# Minibinder design against LSm1

The target is U6 snRNA-associated Sm-like protein LSm1 from Mesangiospermae.

Target sequence: MNQKKIKSQPINYKEKILVWLRDGRKIIGTLRSFDHFDNVVVEGACERIIVDHYFSDIPFGLYVIRGENIMLMGELKTQELPNYMVRVSVQEIKDAKKTEIETLDLKETMRKRMEFLDCLD

Starting binder: MKEFTLEELEKDMEYIVELSNEAYGIPKDDDFKVKRMELDDSGDTLRVEAEDDDGNEYRFTVFLERKLN

The two are predicted to dock like this:
Amino acid sequence: MNQKKIKSQPINYKEKILVWLRDGRKIIGTLRSFDHFDNVVVEGACERIIVDHYFSDIPFGLYVIRGENIMLMGELKTQELPNYMVRVSVQEIKDAKKTEIETLDLKETMRKRMEFLDCLD
Amino acid sequence: MKEFTLEELEKDMEYIVELSNEAYGIPKDDDFKVKRMELDDSGDTLRVEAEDDDGNEYRFTVFLERKLN
Repeated sequence: MNQKKIKSQPINYKEKILVWLRDGRKIIGTLRSFDHFDNVVVEGACERIIVDHYFSDIPFGLYVIRGENIMLMGELKTQELPNYMVRVSVQEIKDAKKTEIETLDLKETMRKRMEFLDCLD
Repeated sequence: MKEFTLEELEKDMEYIVELSNEAYGIPKDDDFKVKRMELDDSGDTLRVEAEDDDGNEYRFTVFLERKLN
């Protein structure tokens, strides 16, 4: 049962990847390099910001990511977004993101209050 | 030696689903289902296979953070 080969490096070089960083940023691009410390070099890197059905891609070019900052990394088999997604300017996506964060902060406060009420015996 | 209860995995699964939906840009839906999860021997990485309601498959790795003081 434990006959595992050393091909647990599942991401091939030159594949399109999505990397979600622990600070919340999402990087897409082409995997150029990956070492045993999980440091990643991404070529043609973009930060993708999505709010509701709006999005914007902000190019970075060559980007080096330290493995300790990676929360999620996976294959990006298609870069296409559904047809209802609307590309907007960097300014517009930043404004939308700010509003989203403010709304989530209110919901988090309400969730904590509801959880507190559930913990009352 | 490390055994996870089903309840522990369910808690992590809901969080991982929300993170994965946000990461891949999938609209907020509750149709994203985790089909398989494998924790590596060190407990540092979680390999996930999931499916959305259109039948698209997603394979990704979650790096579980372990803080050193």

All structures and binding outcomes here are computed, not measured.

## Helix 1 and strand 3

Round 1 makes the swap E22P in the binder's helix 1. The starting design cannot be placed reliably on the target, so E22 has no known partners. Predicted consequence: weakened binding. Placement stays uncertain, and proline, lacking a backbone NH, may disrupt the helix.

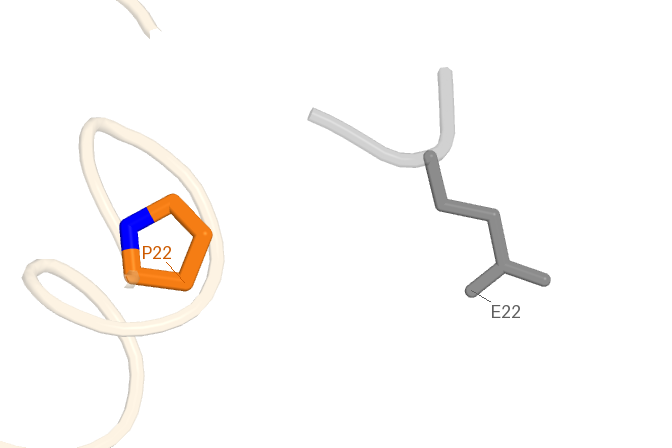
E22P, with the old binder overlaid on the new pose and no target residue near enough to draw; close-ups show old side chains in gray, new ones in orange and target residues in blue. Only one of the repeated predictions is pictured each time, with dashes for its possible hydrogen bonds; the description keeps to bonds found in a majority of the models.

Round 2 combines L19F in helix 1, F60W in strand 3 and E65R in a loop, all without known contacts. The set probably impairs predicted binding. No dependable pose emerges to single out a cause.

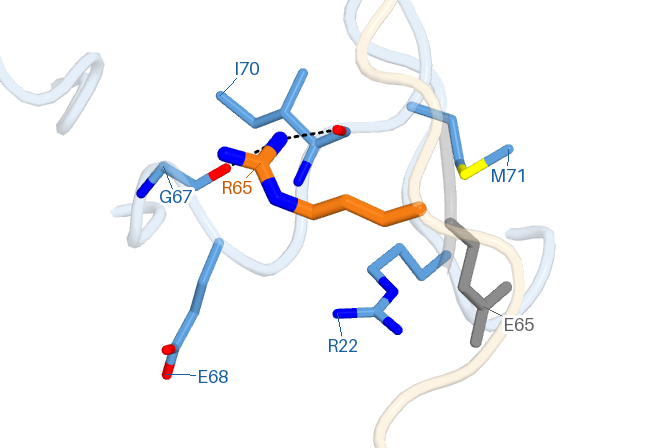
E65R near target R22, E68 and M71, with the old binder overlaid on the new pose.

Round 3 tries R59L in strand 3, where the arginine's partners are also unknown. From what the model says, it likely diminishes binding. The complex is still too uncertain to show why.

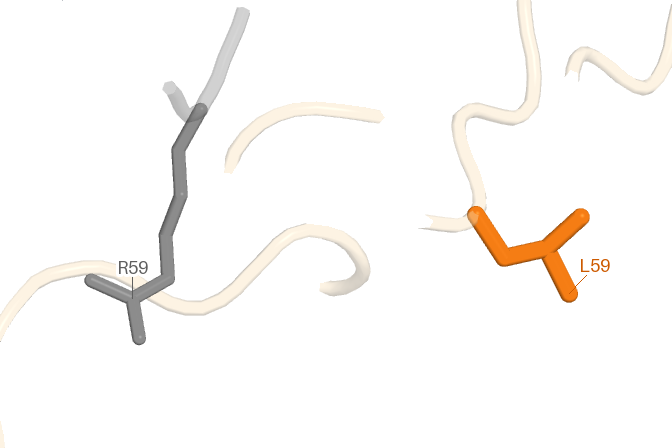
R59L, with the old binder overlaid on the new pose and no target residue in range.

Round 4 joins Y24H in helix 1 to R59L and E65R, again without established contacts. The computed consequence is weaker binding. This variant also finds no settled position, so the starting sequence remains the working design.

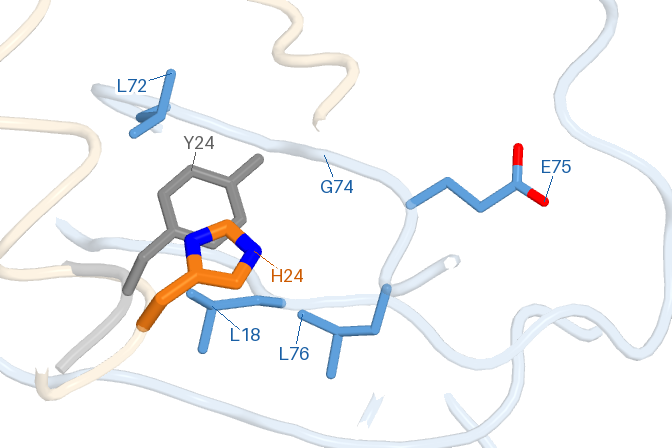
Y24H beside target L18, E75 and L76.

Round 5 makes T61I, replacing a strand 3 threonine with no assigned partner. The swap probably improves binding in the model and is kept. A defined pose appears, with I61 resting against target P10 and forming a backbone hydrogen bond with target M73. Isoleucine keeps threonine's strand-friendly branching but is wholly nonpolar, which plausibly helps anchor the strand.

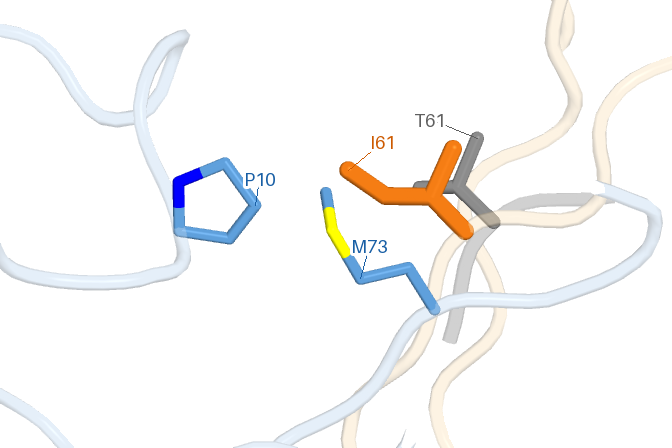
T61I with target P10 and M73.

Round 6 makes P27L, R59Y and F63W. Loop residue P27 leans on target Y84, and R59 pairs its backbone with target E75. F63 lies against target D38, I70, M71 and M73, with backbone hydrogen bonds to target R22 and M71. The model says the trio likely diminishes binding greatly. The pose is no longer reliable. Tryptophan may be too large for the F63 site, but the other swaps could contribute.

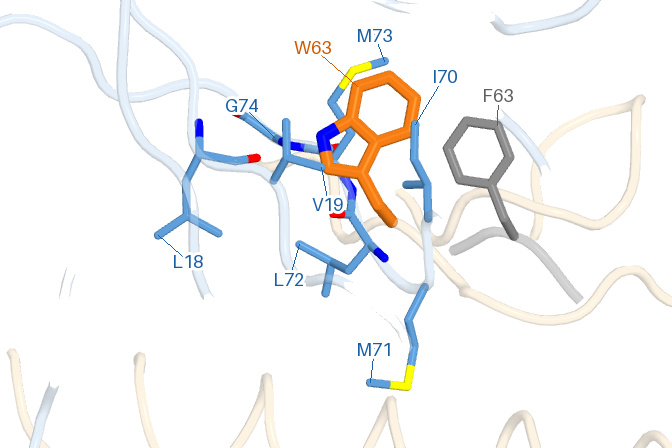
F63W near target I70, M71 and M73, with the variant overlaid on the earlier pose.

Round 7 tests L19F alone, at a helix position nestled against target W20, M71 and L72. The expected consequence is weakened binding. Placement becomes uncertain, perhaps because a rigid ring fits poorly where leucine sat.

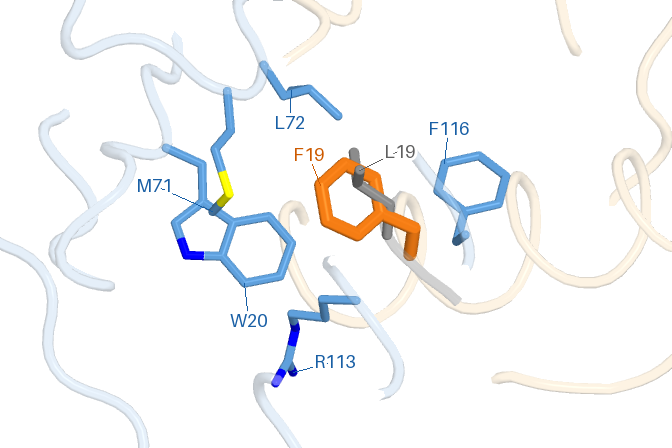
L19F among target W20, M71 and L72.

Round 8 brings F60L, E65I and N69T. F60 contacts target L72, E65 grazes target R22, and loop residue N69 has no lasting partner. Together they probably impair predicted binding, and the working design stands. With the pose in doubt, reduced cover for target L72 is only one possible reason.

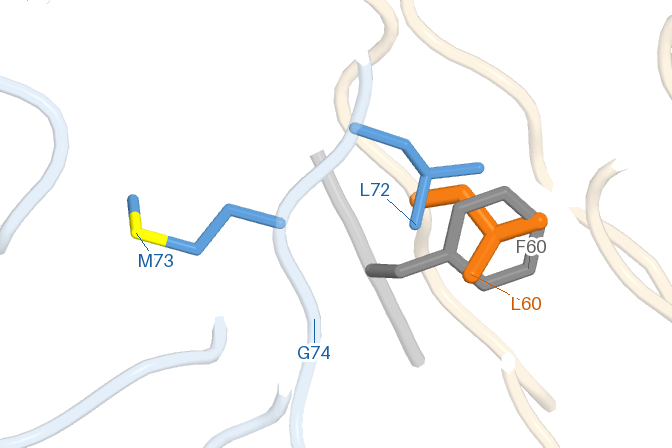
F60L beside target L72, M73 and G74.

## The sheet and neighboring positions

Round 9 makes T45K in strand 2, where threonine makes no consistent contact. According to the model, it likely enhances binding, and it carries forward. K45 forms a salt bridge with target D38. Binder D44 now also sits near that aspartate, but the new attraction appears to outweigh their repulsion.

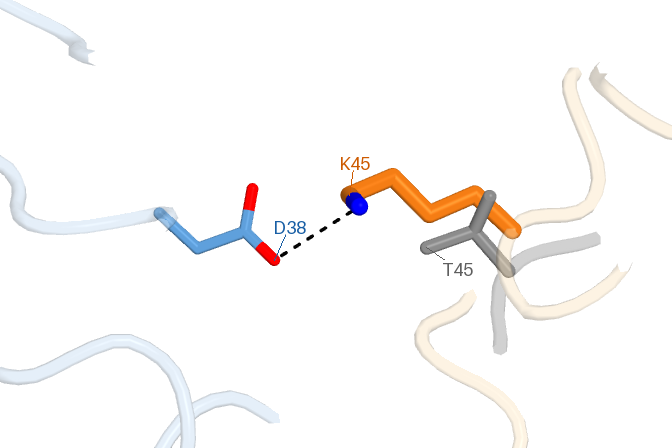
T45K with target D38.

Round 10 combines A23Q, R47L and F63E. A23 in helix 1 fits against target W20 and L72, while R47 in strand 2 brushes target S8 and P10. F63 meets target D38, I70 and M71 and retains its backbone bonds. Predicted consequence: greatly weakened binding. The binder loses its defined position. Glutamine may crowd the alanine's site, and glutamate would bring negative charge toward target D38, though neither is tested alone.

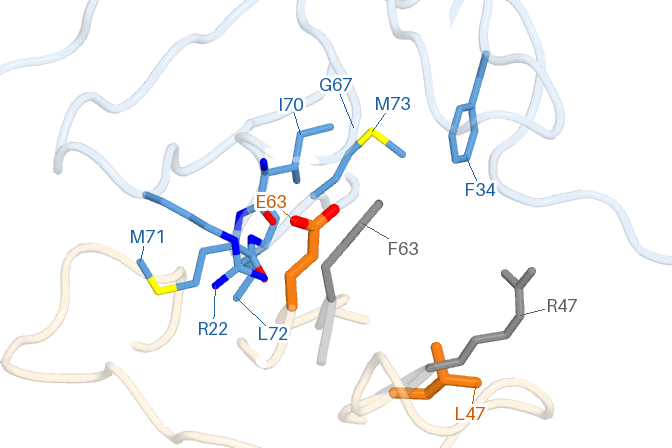
F63E and R47L near target P10, F34, I70 and M71, with the variant overlaid on the earlier pose.

Round 11 makes G25N, D40L and R47F. In the loops, G25 skims target L81 and P82 and D40 has no regular partner, while R47 lightly meets target S8 and P10. The set probably improves computed binding and joins the working design. N25 hydrogen-bonds to target K26, L40 contacts target Q9 and P10, and F47 also covers that proline. Binder E22 and A23 gain backbone hydrogen bonds to target K26, and K45 reaches target F34. Both nonpolar cover and added polar bonds could explain the gain.

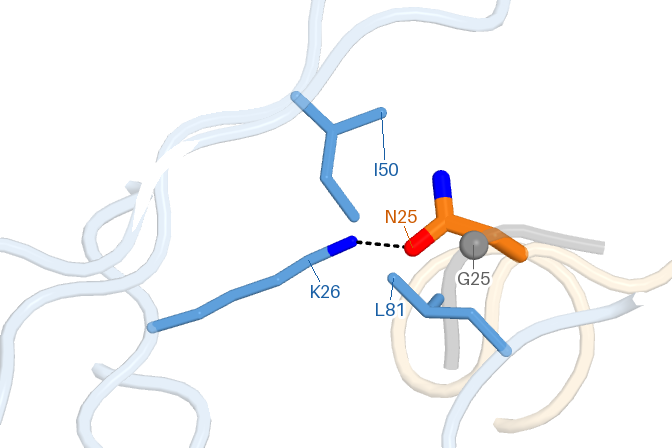
G25N near target K26, I50 and L81.

Round 12 makes I61T, at an isoleucine that touches target P10 and I11 and pairs its backbone with target M73. From what the model says, this likely diminishes binding sharply. The pose shifts, and T61 keeps only the backbone bond. Binder K45 leaves target F34, and binder R59 loses a hydrogen bond to the target P10 backbone. As in round 5, the nonpolar side chain seems to seat the strand in a way backbone pairing alone cannot.

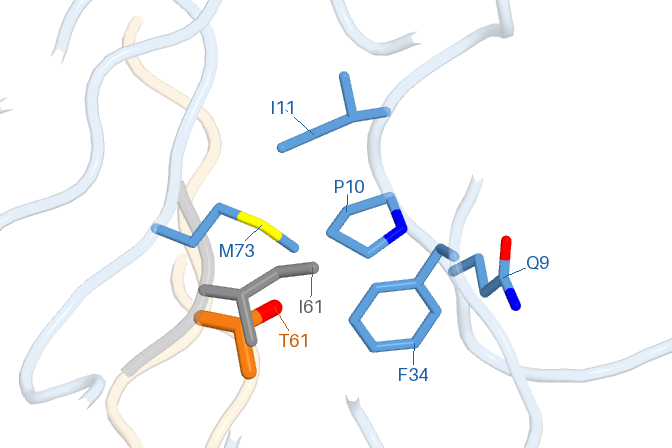
I61T with target P10, I11 and M73.

Round 13 tries V62I, at a strand 3 valine just within reach of target M71 and L72. The modelled consequence is roughly preserved binding, and valine stays. Isoleucine makes the same faint contacts, suggesting its extra carbon adds little.

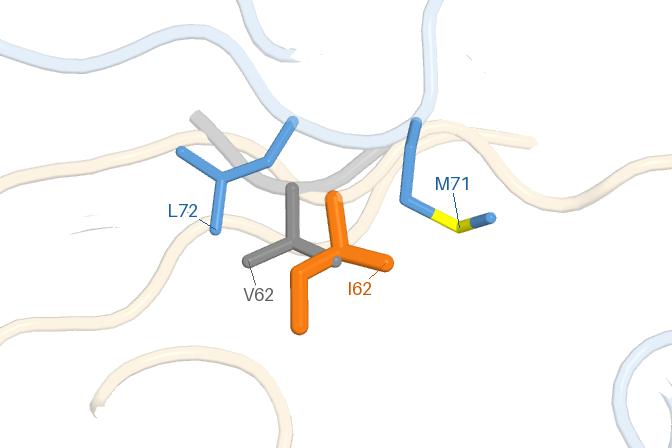
V62I beside target M71 and L72.

Round 14 combines L19R, F47L and F60K. L19 sits against target W20 and M71, F47 against target P10, and F60 against target L72. The combination probably impairs predicted binding severely. No trustworthy pose remains. Burying positive charges against nonpolar surface is a plausible cause, though the smaller residue at 47 may also matter.

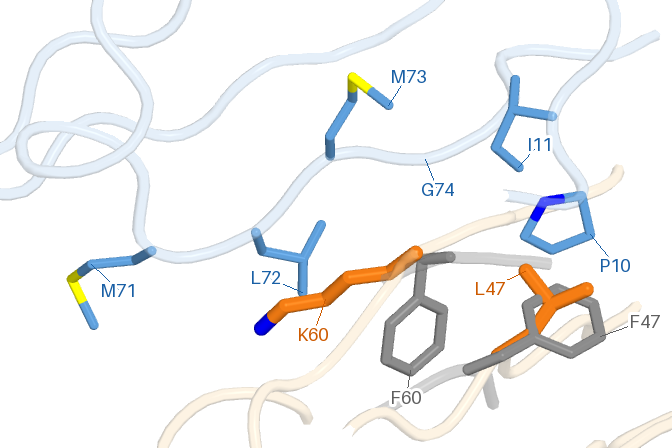
F60K and F47L near target P10 and L72, with the variant overlaid on the earlier pose.

Round 15 makes M1I, N25Y and F63Q. M1 is free of the target and N25 hydrogen-bonds to target K26. F63, still backbone-bonded, now lies among target F34, G67 and I70. The model indicates that binding likely falls steeply. The pose becomes doubtful, as with each replacement of F63. That hints at a need for phenylalanine, but other swaps accompany every test.

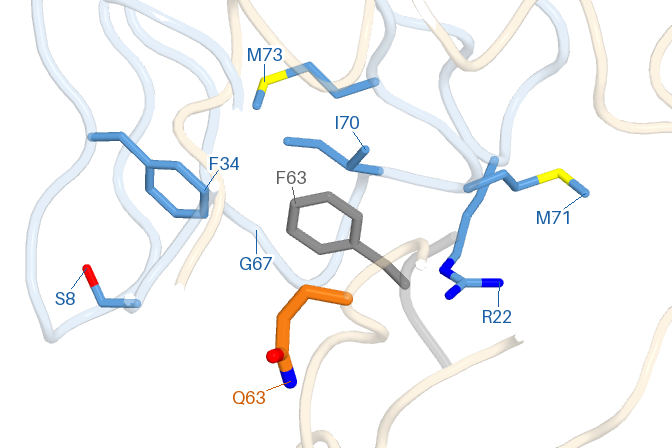
F63Q near target F34, G67 and I70, with the variant overlaid on the earlier pose.

## The end of helix 1 and the periphery

Round 16 makes Y24S. The tyrosine lies against target L18 and L76 and hydrogen-bonds to the backbone of target E75. Predicted consequence: much weaker binding. S24 holds no partner and the pose moves. Binder E22 and A23 lose their bonds to target K26, and A23 leaves target L72. Serine is probably too short to secure this end of the helix.

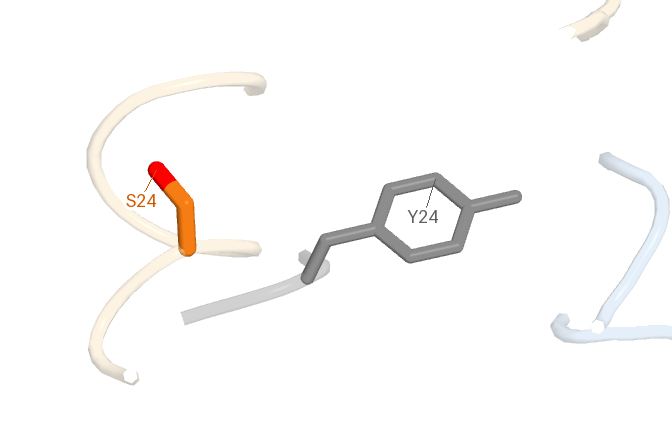
Y24S, with the old binder overlaid on the new pose and no target residue in range.

Round 17 combines R36K, V62I and R66K. R36 in strand 1 and R66 in a loop lack stable contacts, and V62 grazes target M71 and L72. The swaps probably make little difference to predicted binding and are not kept. Contacts at these positions are unchanged, as suits conservative replacements, although binder N56 newly touches target T78.

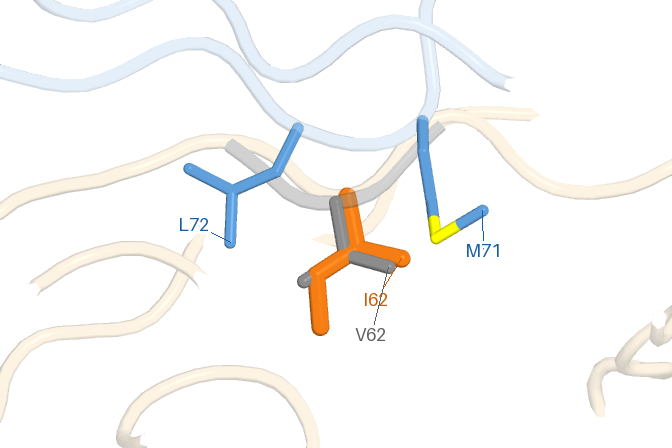
V62I with target M71 and L72.

Round 18 makes M1P and K2R at the N-terminus and E38L in binder strand 1, none of which engages the target steadily. From what the model says, they likely enhance binding, and all are retained. The new residues also stay clear of the target, so contacts do not explain the gain.

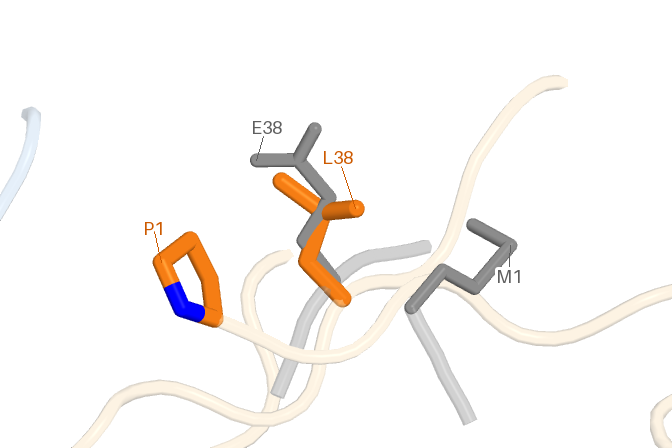
M1P and E38L, with the old binder overlaid on the new pose and no target residue in range.

Round 19 makes F32V in strand 1, E49I in strand 2 and V62I. Of the old residues, only V62 reaches the target, lightly touching M71 and L72. The computed consequence is strengthened binding, and the set is kept. I62 just brushes target M71, while V32 and I49 gain no partners. Branched residues may stabilize the binder's sheet, but the contacts offer no explanation.

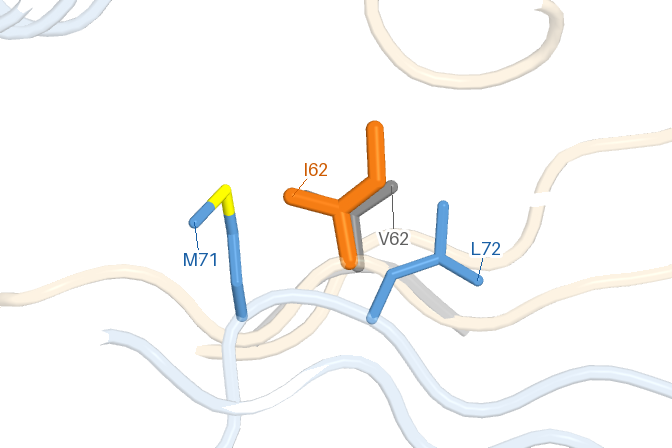
V62I near target M71 and L72.

## What the target favors

The round 19 design is the best overall, with a confidently modelled interface and far better predicted binding than the start. It carries M1P, K2R, G25N, F32V, E38L, D40L, T45K, R47F, E49I, T61I and V62I.

Final binder: PREFTLEELEKDMEYIVELSNEAYNIPKDDDVKVKRMLLLDSGDKLFVIAEDDDGNEYRFIIFLERKLN

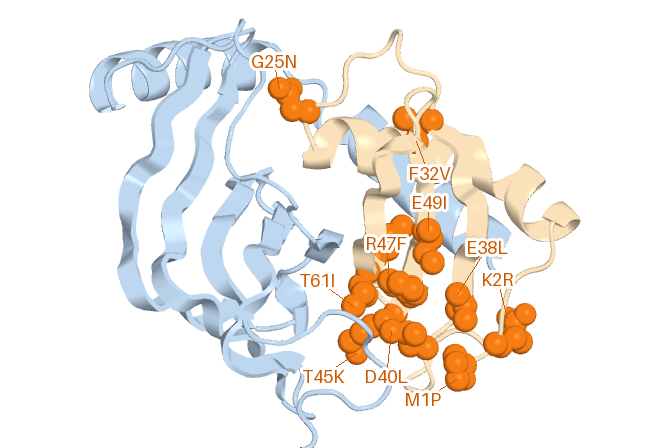
The final complex, with the target pale blue, the binder pale orange and side chains that differ from the start as orange spheres.

The predictions favor a binder strand whose residues 59, 61 and 63 pair with the backbone of target E75, M73 and M71. Nonpolar side chains support that pairing. The clearest case is isoleucine at 61, against target Q9, P10 and I11. Phenylalanines at 47, 60 and 63 cover target P10, L72 and the F34/I70 patch respectively, although none is tested alone.

In helix 1, the model prefers leucine at 19 against target W20, and tyrosine at 24, whose ring and hydroxyl can serve target L18, L76 and the E75 backbone. Small A23 fits beside target W20 and L72. Binder D12, Y15 and I16 meet target F116, while L46, L64 and L68 meet target L120, though no round probes these positions.

Complementary charges surround this core. Lysine at 45 is favored opposite target D38. The final model also shows salt bridges from binder R59 to target E75, binder E65 to target R22 and R113, and binder R66 to target D121.

The predictions argue against threonine at 61, serine at 24, phenylalanine at 19 and proline at 22. Less directly, they discourage replacing F63 or putting charges at the nonpolar positions 19 and 60.